The starting design is an antibody Fv directed at an antitoxin Xre-like helix-turn-helix domain-containing protein from Gammaproteobacteria. In the modelled complex, it does not settle into any reliable position on the target. All structures and changes in binding here come from computation, not measurement.

Target sequence: MQALAQLDPKTVLSKALLNAGKDLGLTQAEVGAVIGRNRTRLRDGIDPASKEGELALLLIRLHRSLFALTGGQGPDMKHFMATPNHLSLGVPKEQIGSVQGLVKMVNLLDGLRGKI

Starting design: VH: QVQLVQSGAEVKKPGASVKVSCKASGYTFARYSINWMRQAPGQGLEWMGWILSLNGNTKYADKFQGRVTFTLDTSISTAYMELSRLRSDDTAVYYCARKSLLIPFLIDYWGQGTLVTVSS VL: DVVMTQSPLSLPVTLGQPASISCRSSQSLVNSAGDTLLHWYLQKPGQSPQLLIYKVSNRASGVPDRFSGSGSGTDFTLKISRVEAEDVGVYYCMQNIPLSPTFGQGTKLEIK

Predicted structure:
């Protein structure tokens, strides 16, 4: 049995980030703003141990939590991100533009998945 | 079988307070907010505010700020609305309704309403 | 504040005939994902309001297909293809694009 070729972790993270951004209805400029990287460099690989990598992992975690809560329905995830709601007291796609907003959103969604 | 069951009708004098309960069943309480509306006799619906079942955070409509308080008892899945310094124009049916915190962000189920009559 | 304006405010209809209710908002109800946050409620006599249509055109569970919604941007319409006696009540449009929802004035539908 042949083992699958091991992918470069930096490239894997970049691909996962771009996929999460697409599912959430974020432009590449918006994804770049979340992690503090210019949109033209999003495909260059992201070191998971870097500050940018930590922020990328938080956005991917947000996507995972929302994916579970919506049953993987892409239009529902985009609707959530674009709609003001009582949980976050604003529009999620705007709020995640700051580190504090991103962390708060991840925690709120994880809380909804696991209960209080 | 989602249900929101409210406390019974009340008669109050001006200057008093009223506390209306709203007991929820048949759903995951923490995944919704409880919104409060009222409807004066012969009038339309007026939004009073909401409380998040998850953490107790509140928002009050400007008109009611300072007179209304929303609270929870999560152990019995119950929300409360207290309106103080009652006036005759607070006579209305008061409704609780749940709103999903996720898709579709929708007020979908309402309590049966609680008539509060304010008269001297 | 987003103002919701309904017309007509009173709608007498002959049983079995169509009915149409209009709702206009003071600003666009479309979010950045292209979804429109306009909903319709029916309050039957002596009852609490019940959800009828959400996001312009989606019928809530148990709502007959004679009810349909349409519209875009700021102008919306609720239609009943053939009015039945059970359709009597007050119809409200409601928006929730801000965190503070607002309702139209209501349209009282009656059988004449």
């Amino acid at each position: 049995m042949q083992a699958l070729a091991q992918l470069d972790p930096k490239t894997v993270l970049s691909k996962a980030l771009l996929n999460a951004g697409k599912d959430l209805g974020l432009t590449q400029a918006e994804v770049g703003a979340v992690i503090g990287r210019n949109r033209t460099r999003l495909r260059d690989g992201i070191d998971p141990a870097s500050k940018e990598g930590e922020l990328a992992l938080l956005l991917i975690r947000l996507h995972r939590s929302l994916f579970a809560l919506t049953g993987g329905q892409g239009p529902d995830m985009k609707h959530f991100m674009a709609t003001p709601n009582h949980l976050s007291l604003g529009v999620p796609k705007e709020q995640i533009g700051s580190v504090q907003g991103l962390v708060k959103m991840v925690n709120l969604l994880d809380g909804l998945r696991g209960k209080i | 079988q989602v249900q929101l069951v409210q406390s019974g009708a009340e008669v109050k004098k001006p200057g008093a307070s009223v506390k209306v309960s709203c007991k929820a069943s048949g759903y995951t309480f923490a995944r919704y907010s409880i919104n409060w509306m009222r409807q004066a006799p012969g009038q339309g619906l007026e939004w009073m505010g909401w409380i998040l079942s998850l953490n107790g955070n509140t928002k009050y409509a400007d008109k009611f700020q300072g007179r209304v308080t929303f609270t929870l008892d999560t152990s019995i899945s119950t929300a409360y609305m207290e309106l103080s310094r009652l006036r005759s124009d607070d006579t209305a049916v008061y409704y609780c309704a749940r709103k999903s915190l996720l898709i579709p962000f929708l007020i979908d189920y309402w309590g049966q309403g609680t008539l509060v009559t304010v008269s001297s | 504040d987003v103002v919701m304006t309904q017309s007509p405010l009173s709608l007498p209809v002959t049983l079995g005939q169509p009915a149409s209710i209009s709702c206009r908002s003071s600003q666009s109800l479309v979010n950045s994902a292209g979804d429109t946050l306009l909903h319709w409620y029916l309050q039957k006599p002596g009852q609490s309001p019940q959800l009828l249509i959400y996001k312009v055109s989606n019928r809530a569970s148990g709502v007959p297909d004679r009810f349909s919604g349409s519209g875009s941007g700021t102008d919306f319409t609720l239609k009943i293809s053939r009015v039945e006696a059970e359709d009597v009540g007050v119809y409200y449009c409601m928006q929730n694009i801000p965190l503070s929802p607002t309702f139209g004035q209501g349209t009282k539908l009656e059988i004449k």

Residues are numbered sequentially along each chain, and "heavy" and "light" mark the antibody's residues. Each round is compared with the parent sequence, the best design up to that point.

Q: Heavy Leu54 lies in CDR-H2, with no contacts that can be assigned. How does changing leucine 54 to aspartate affect affinity?

A: It is predicted to lower it, so leucine stays. The variant's placement is also uncertain, so contacts cannot explain the cost of trading a hydrophobic side chain for a charge.

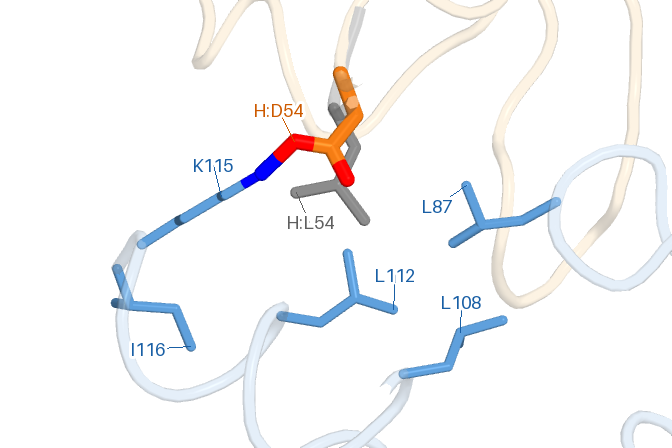
Heavy leucine 54 to aspartate, with the old side chain gray, the new one orange, and target residues including Leu87, Leu112 and Lys115 blue. Each close-up shows one of several predicted models, with close polar atoms joined by dashes; the text goes by what most predictions agree on, which may be fewer bonds.

Q: Heavy Lys99, in CDR-H3, likewise has no assignable partner. Is lysine 99 to glutamine likely to hurt the interaction?

A: No, it is predicted to help, and this variant becomes the parent sequence. The antibody now takes a definite position, with heavy Gln99 grazing target His86. A neutral amide may suit that spot better than a positive charge.

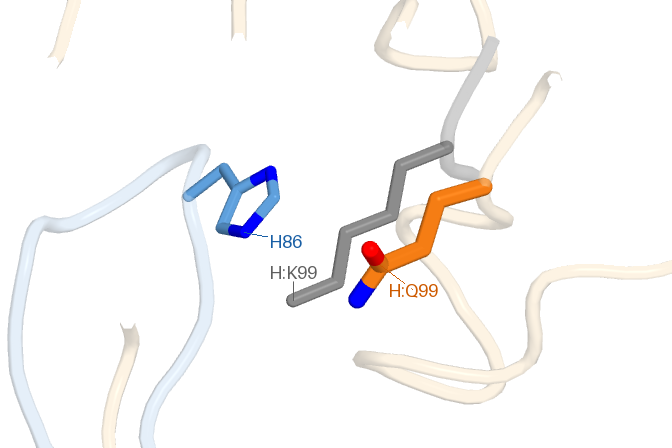
Heavy lysine 99 to glutamine, beside target His86.

Q: Heavy Arg31 (CDR-H1) brushes target Leu69 and Leu112, while light Ser32 (CDR-L1) just reaches target Ala82 and Lys93. Would heavy arginine 31 to glutamine with light serine 32 to glycine make a stronger or a weaker candidate?

A: Weaker, by prediction, and both are dropped. The complex loses its clear arrangement. Such faint original contacts hardly explain this, and neither substitution can be blamed alone.

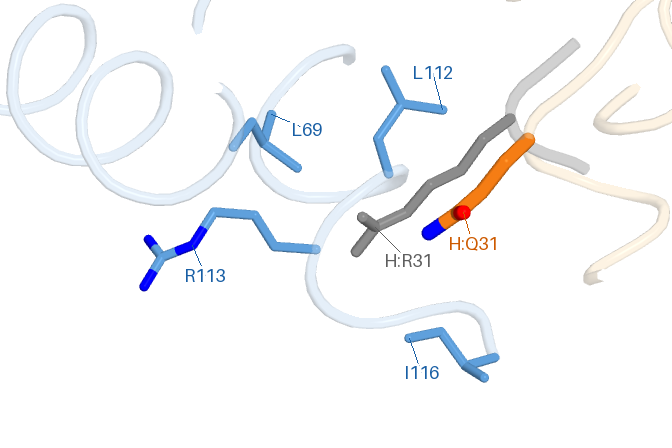
Heavy arginine 31 to glutamine, with target Leu69, Leu112, Arg113 and Ile116.

Q: Light Asp35, in CDR-L1, hydrogen-bonds to target His79 and rests against it. What effect does aspartate 35 to tryptophan have on affinity?

A: Predicted affinity falls sharply, so aspartate stays. The variant cannot be placed reliably. A bulky indole probably cannot reproduce the pairing of a small carboxylate with histidine.

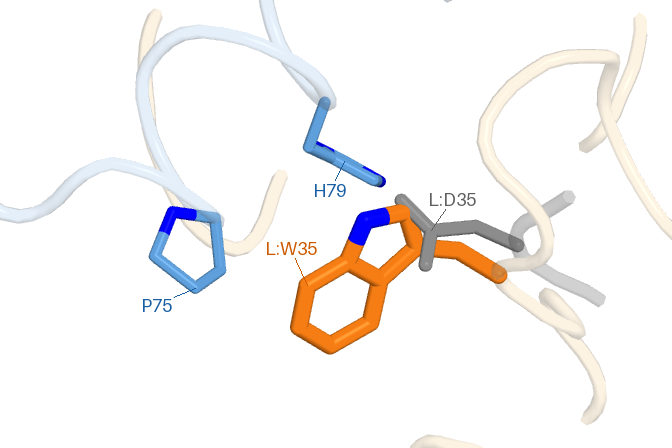
Light aspartate 35 to tryptophan, near target Pro75 and His79.

Q: Heavy Ser33, in CDR-H1, sits against target His86 and hydrogen-bonds to it. How does serine 33 to arginine change affinity?

A: It lowers computed affinity greatly and is rejected. No dependable binding position remains. The long, charged side chain probably cannot fit where a small hydroxyl meets the histidine.

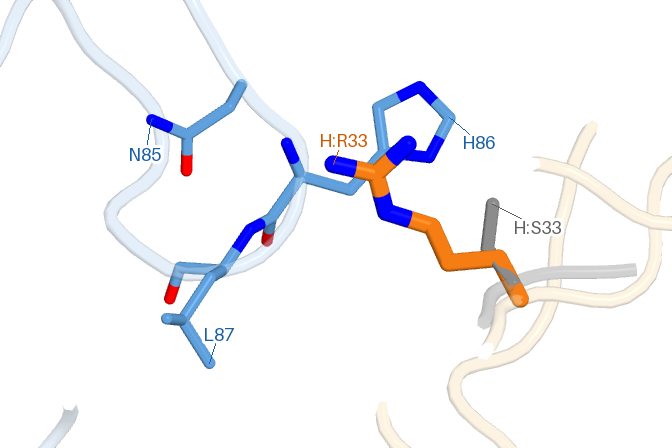
Heavy serine 33 to arginine, overlaid on the parent's pose, with target Asn85, His86 and Leu87.

Q: Light Leu37, in CDR-L1, makes glancing contact with target His79 and Thr83. Is leucine 37 to threonine likely to hurt the interaction?

A: Yes, it is predicted to, so leucine stays. The antibody's position becomes uncertain. Leucine may fill space or support neighbouring loops in a way that shorter, more polar threonine cannot.

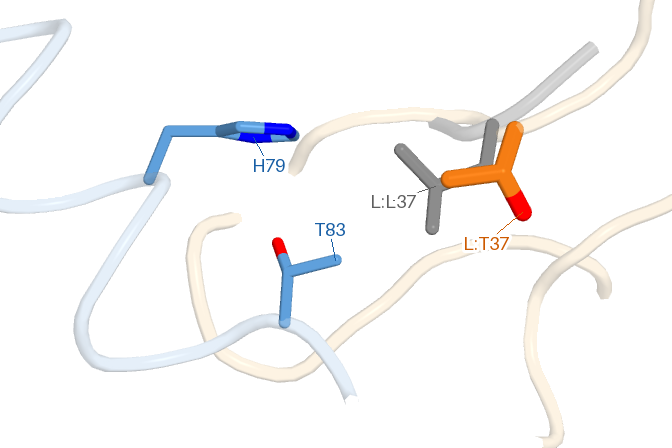
Light leucine 37 to threonine, with target His79 and Thr83.

Q: Heavy Ile103, in CDR-H3, leans on target His79. Would isoleucine 103 to arginine give a stronger or a weaker candidate?

A: Stronger, in the model, and arginine is carried forward. It lies against target Asp76 and forms a salt bridge with it, so charge complementarity is a likely reason. Elsewhere, heavy Arg31 gains hydrogen bonds to the backbone of target Leu112 and Lys115, while heavy Phe105 leaves target Thr83 and Asn85.

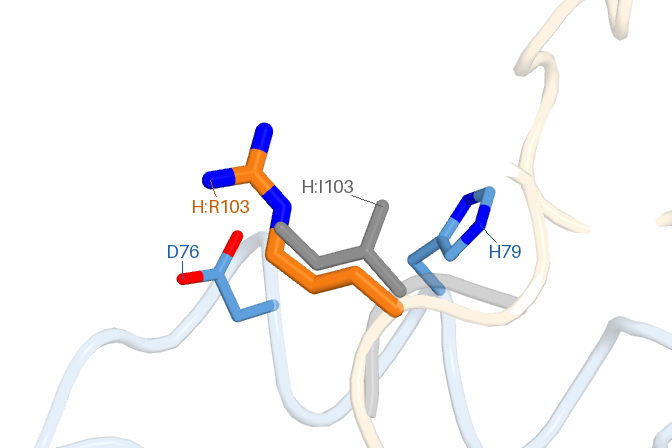
Heavy isoleucine 103 to arginine, with target Asp76 and His79.

Q: Heavy Leu101, in CDR-H3, nestles against target Leu87. What is the effect of leucine 101 to phenylalanine?

A: There is no discernible effect on predicted affinity, so leucine stays. Phenylalanine keeps the contact with target Leu87, adds His86, and hydrogen-bonds through its backbone to Asn85. Losses elsewhere, including the hydrogen bond from heavy Trp50 to target His86, may cancel these gains.

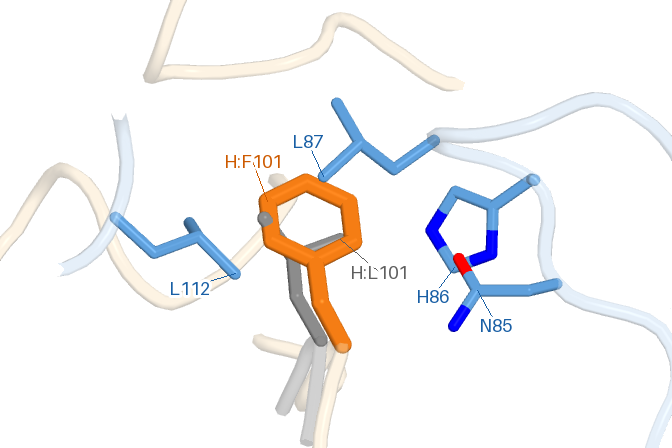
Heavy leucine 101 to phenylalanine, with target Asn85, His86, Leu87 and Leu112.

Q: Heavy Gln99 still only skims target His86. How does glutamine 99 to aspartate change affinity?

A: It is expected to lower it, so glutamine remains. Aspartate touches the histidine just as faintly, and heavy Ser33 loses its packing against that residue. Since both lysine and aspartate trail glutamine, this position seems to prefer an uncharged side chain.

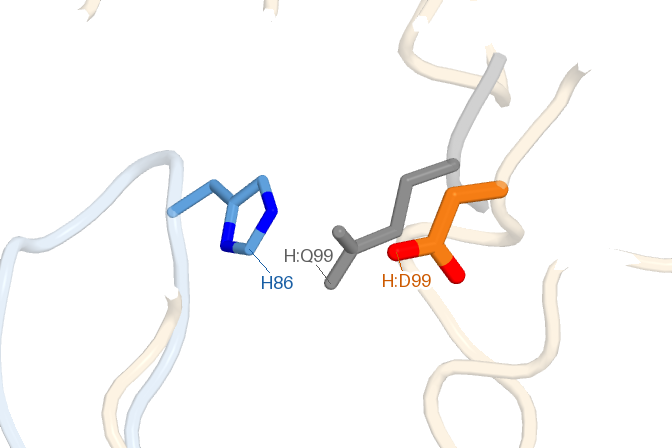
Heavy glutamine 99 to aspartate, beside target His86.

Q: Heavy Asn35 (CDR-H1) grazes target His86, and light Asp35 hydrogen-bonds to target His79. Is heavy asparagine 35 to aspartate, together with light aspartate 35 to asparagine, likely to hurt?

A: Yes, the predicted loss is large, and neither is kept. The complex no longer has a well-defined geometry. The pair adds negative charge near one target histidine and removes it near another, and either change could contribute.

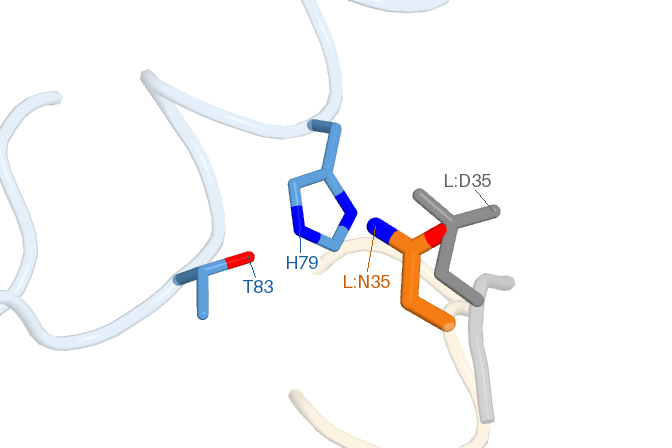
Light aspartate 35 to asparagine, overlaid on the parent's pose, with target His79 and Thr83.

Q: Heavy Pro104, in CDR-H3, rests on target Thr83 and Asn85. Would proline 104 to isoleucine make a stronger or a weaker candidate?

A: Weaker, as modelled, so proline stays. Isoleucine instead meets target His79 and hydrogen-bonds to it through its backbone, while neighbouring heavy residues gain contacts. The contacts alone do not explain the result; proline's ring may help hold the loop in shape.

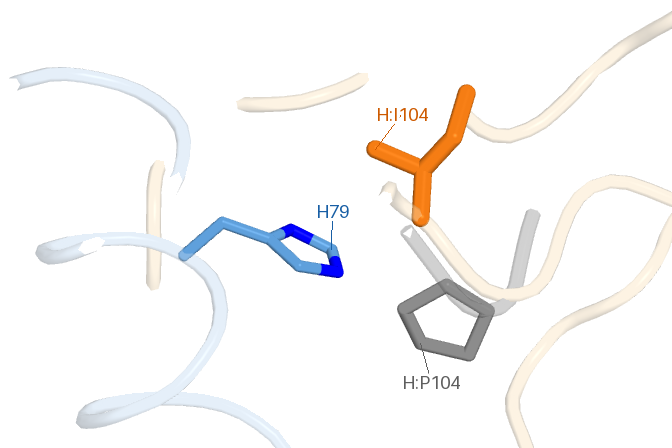
Heavy proline 104 to isoleucine near target His79, with the parent overlaid on the variant's pose.

Q: Heavy Leu102, in CDR-H3, lies against target Leu69. What does leucine 102 to isoleucine do to affinity?

A: Computed affinity increases, and isoleucine joins the parent sequence. It touches target Thr70 as well as Leu69, and the backbone of heavy Leu101 gains a hydrogen bond to target Asn85. Branching closer to the backbone may fit this helical surface better while keeping the contact hydrophobic.

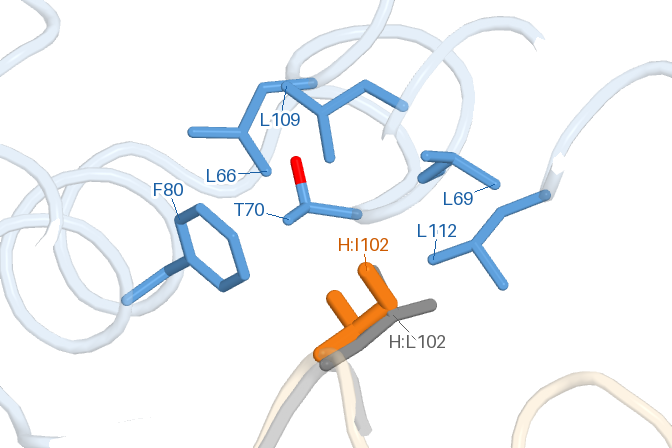
Heavy leucine 102 to isoleucine, among target residues including Leu69, Thr70 and Phe80.

Q: Heavy Phe105 (CDR-H3) presses on target His79, while light Pro98 (CDR-L3) has no consistent target partner. How do heavy phenylalanine 105 to isoleucine and light proline 98 to threonine together change affinity?

A: They are predicted to raise it, and both are carried forward. Heavy Ile105 sits on target Thr83 and hydrogen-bonds through its backbone to His79, and light Thr98 brushes target Pro84. Heavy Gln99 now hydrogen-bonds to target His86, though light Leu99 loses its backbone hydrogen bond there. The loops may be seated better, but the credit belongs to the pair.

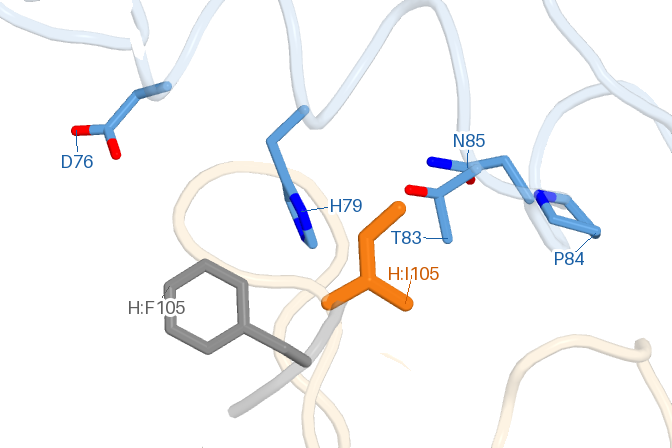
Heavy phenylalanine 105 to isoleucine, with target residues including His79, Thr83 and Pro84.

Q: Light Asp35 retains its hydrogen bond to target His79. Is aspartate 35 to asparagine, on its own, likely to hurt the interaction?

A: Yes, modelled binding weakens, so aspartate stays. Asparagine touches the histidine but makes no hydrogen bond to it. Because the two side chains are so close in size, the carboxylate itself seems to matter, which also fits the tryptophan result.

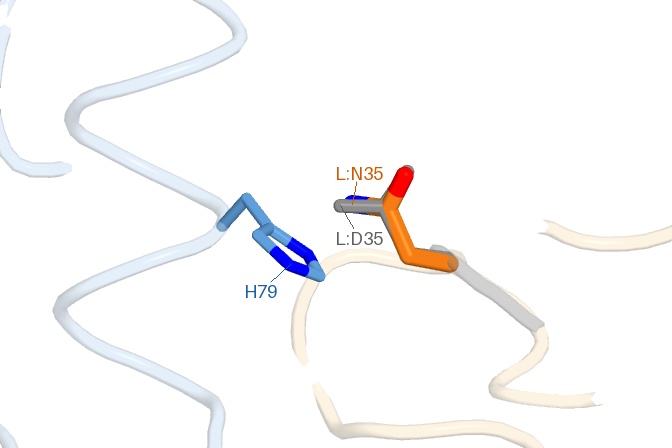
Light aspartate 35 to asparagine, beside target His79.

Q: Heavy Leu101 contacts target His86 and Leu87, and its backbone hydrogen-bonds to Asn85. Light Leu99 (CDR-L3) covers target Pro84, Asn85, His86 and Leu89. Would heavy leucine 101 to arginine with light leucine 99 to threonine be stronger or weaker?

A: Far weaker, by prediction, so both leucines stay. Arginine keeps the backbone bond and the contact with target Leu87 but loses His86, and threonine reaches only target Pro84 and His86. Thinner hydrophobic cover over this target loop is a plausible cause, though neither substitution is tested alone.

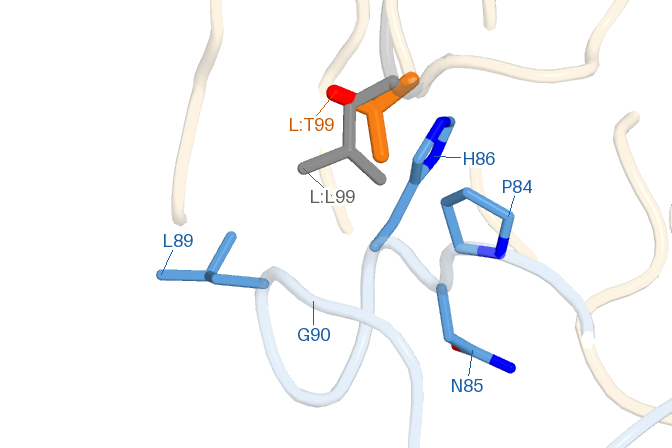
Light leucine 99 to threonine, with target Pro84, Asn85, His86, Leu89 and Gly90.

Q: Heavy Arg103 lies along target Thr70 and Asp76, with a hydrogen bond to the backbone of the first and a salt bridge to the second. What is the effect of arginine 103 to lysine?

A: Predicted affinity is about the same, and arginine is retained. Lysine preserves the packing and the hydrogen bond, without the salt bridge. A long, positive side chain may therefore matter more than that particular bridge.

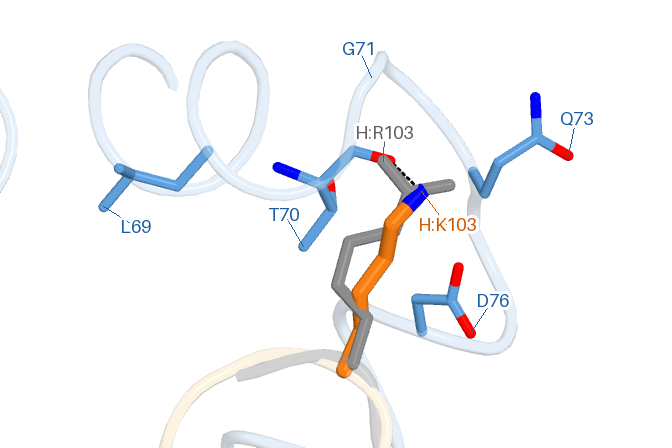
Heavy arginine 103 to lysine, with target residues including Thr70 and Asp76.

Q: Heavy Ser33 continues to touch and hydrogen-bond to target His86. How does serine 33 to glutamine change affinity?

A: It lowers predicted affinity steeply, so serine stays. Glutamine makes the same kinds of contact, but heavy Gln99 loses both its hydrogen bond and its packing with that histidine. Together with the arginine result, this suggests that larger side chains crowd the site, charged or not.

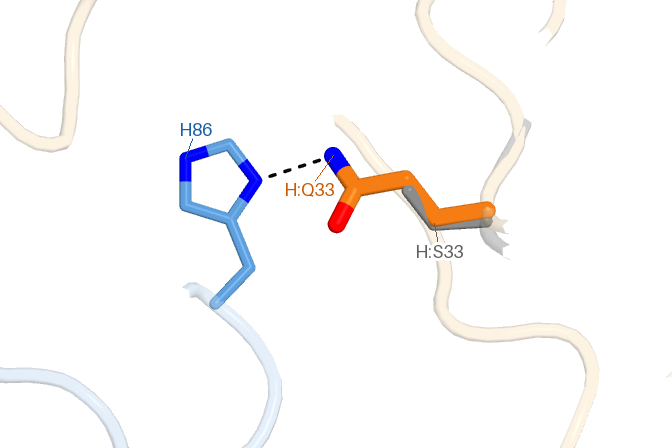
Heavy serine 33 to glutamine, beside target His86.

The best design combines heavy lysine 99 to glutamine, leucine 102 to isoleucine, isoleucine 103 to arginine and phenylalanine 105 to isoleucine with light proline 98 to threonine. It is predicted to bind far better than the start, and its modelled interface is well defined.

Final design: VH: QVQLVQSGAEVKKPGASVKVSCKASGYTFARYSINWMRQAPGQGLEWMGWILSLNGNTKYADKFQGRVTFTLDTSISTAYMELSRLRSDDTAVYYCARQSLIRPILIDYWGQGTLVTVSS VL: DVVMTQSPLSLPVTLGQPASISCRSSQSLVNSAGDTLLHWYLQKPGQSPQLLIYKVSNRASGVPDRFSGSGSGTDFTLKISRVEAEDVGVYYCMQNITLSPTFGQGTKLEIK

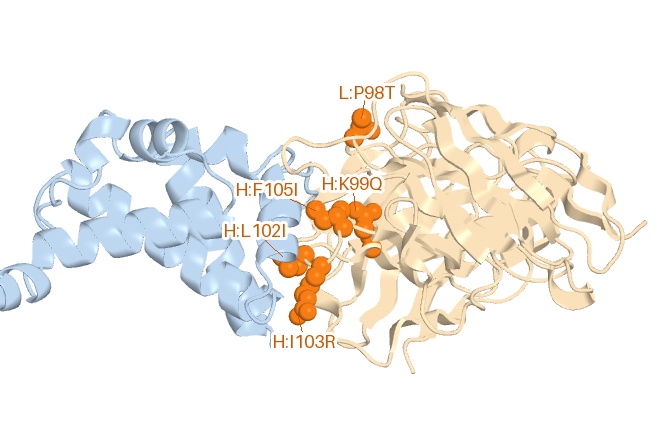
The whole final complex, with the target pale blue, the antibody pale orange, and side chains that differ from the start as orange spheres.

The predictions favor a binder that surrounds target His86 with uncharged side chains: a small serine at heavy 33, tryptophan at heavy 50 and glutamine at heavy 99, all hydrogen-bonded to it. Leucines at heavy 52, heavy 101 and light 99 cover the same target loop, with phenylalanine tolerated at heavy 101. Heavy Arg31 and Leu54 rest on target Leu112 and Lys115.

In CDR-H3, they favor isoleucine at heavy 102 against target Leu69 and Phe80, arginine or lysine at heavy 103 beside target Asp76, and proline at heavy 104. Heavy Ile105 is supported only in combination with light Thr98. In CDR-L1, they favor aspartate at light 35 for target His79 and leucine at light 37 by target Thr83.

They argue against long side chains at heavy 33, a charge of either sign at heavy 99, aspartate at heavy 54, loss of the carboxylate at light 35, and polar replacements at heavy 101 and light 99 together.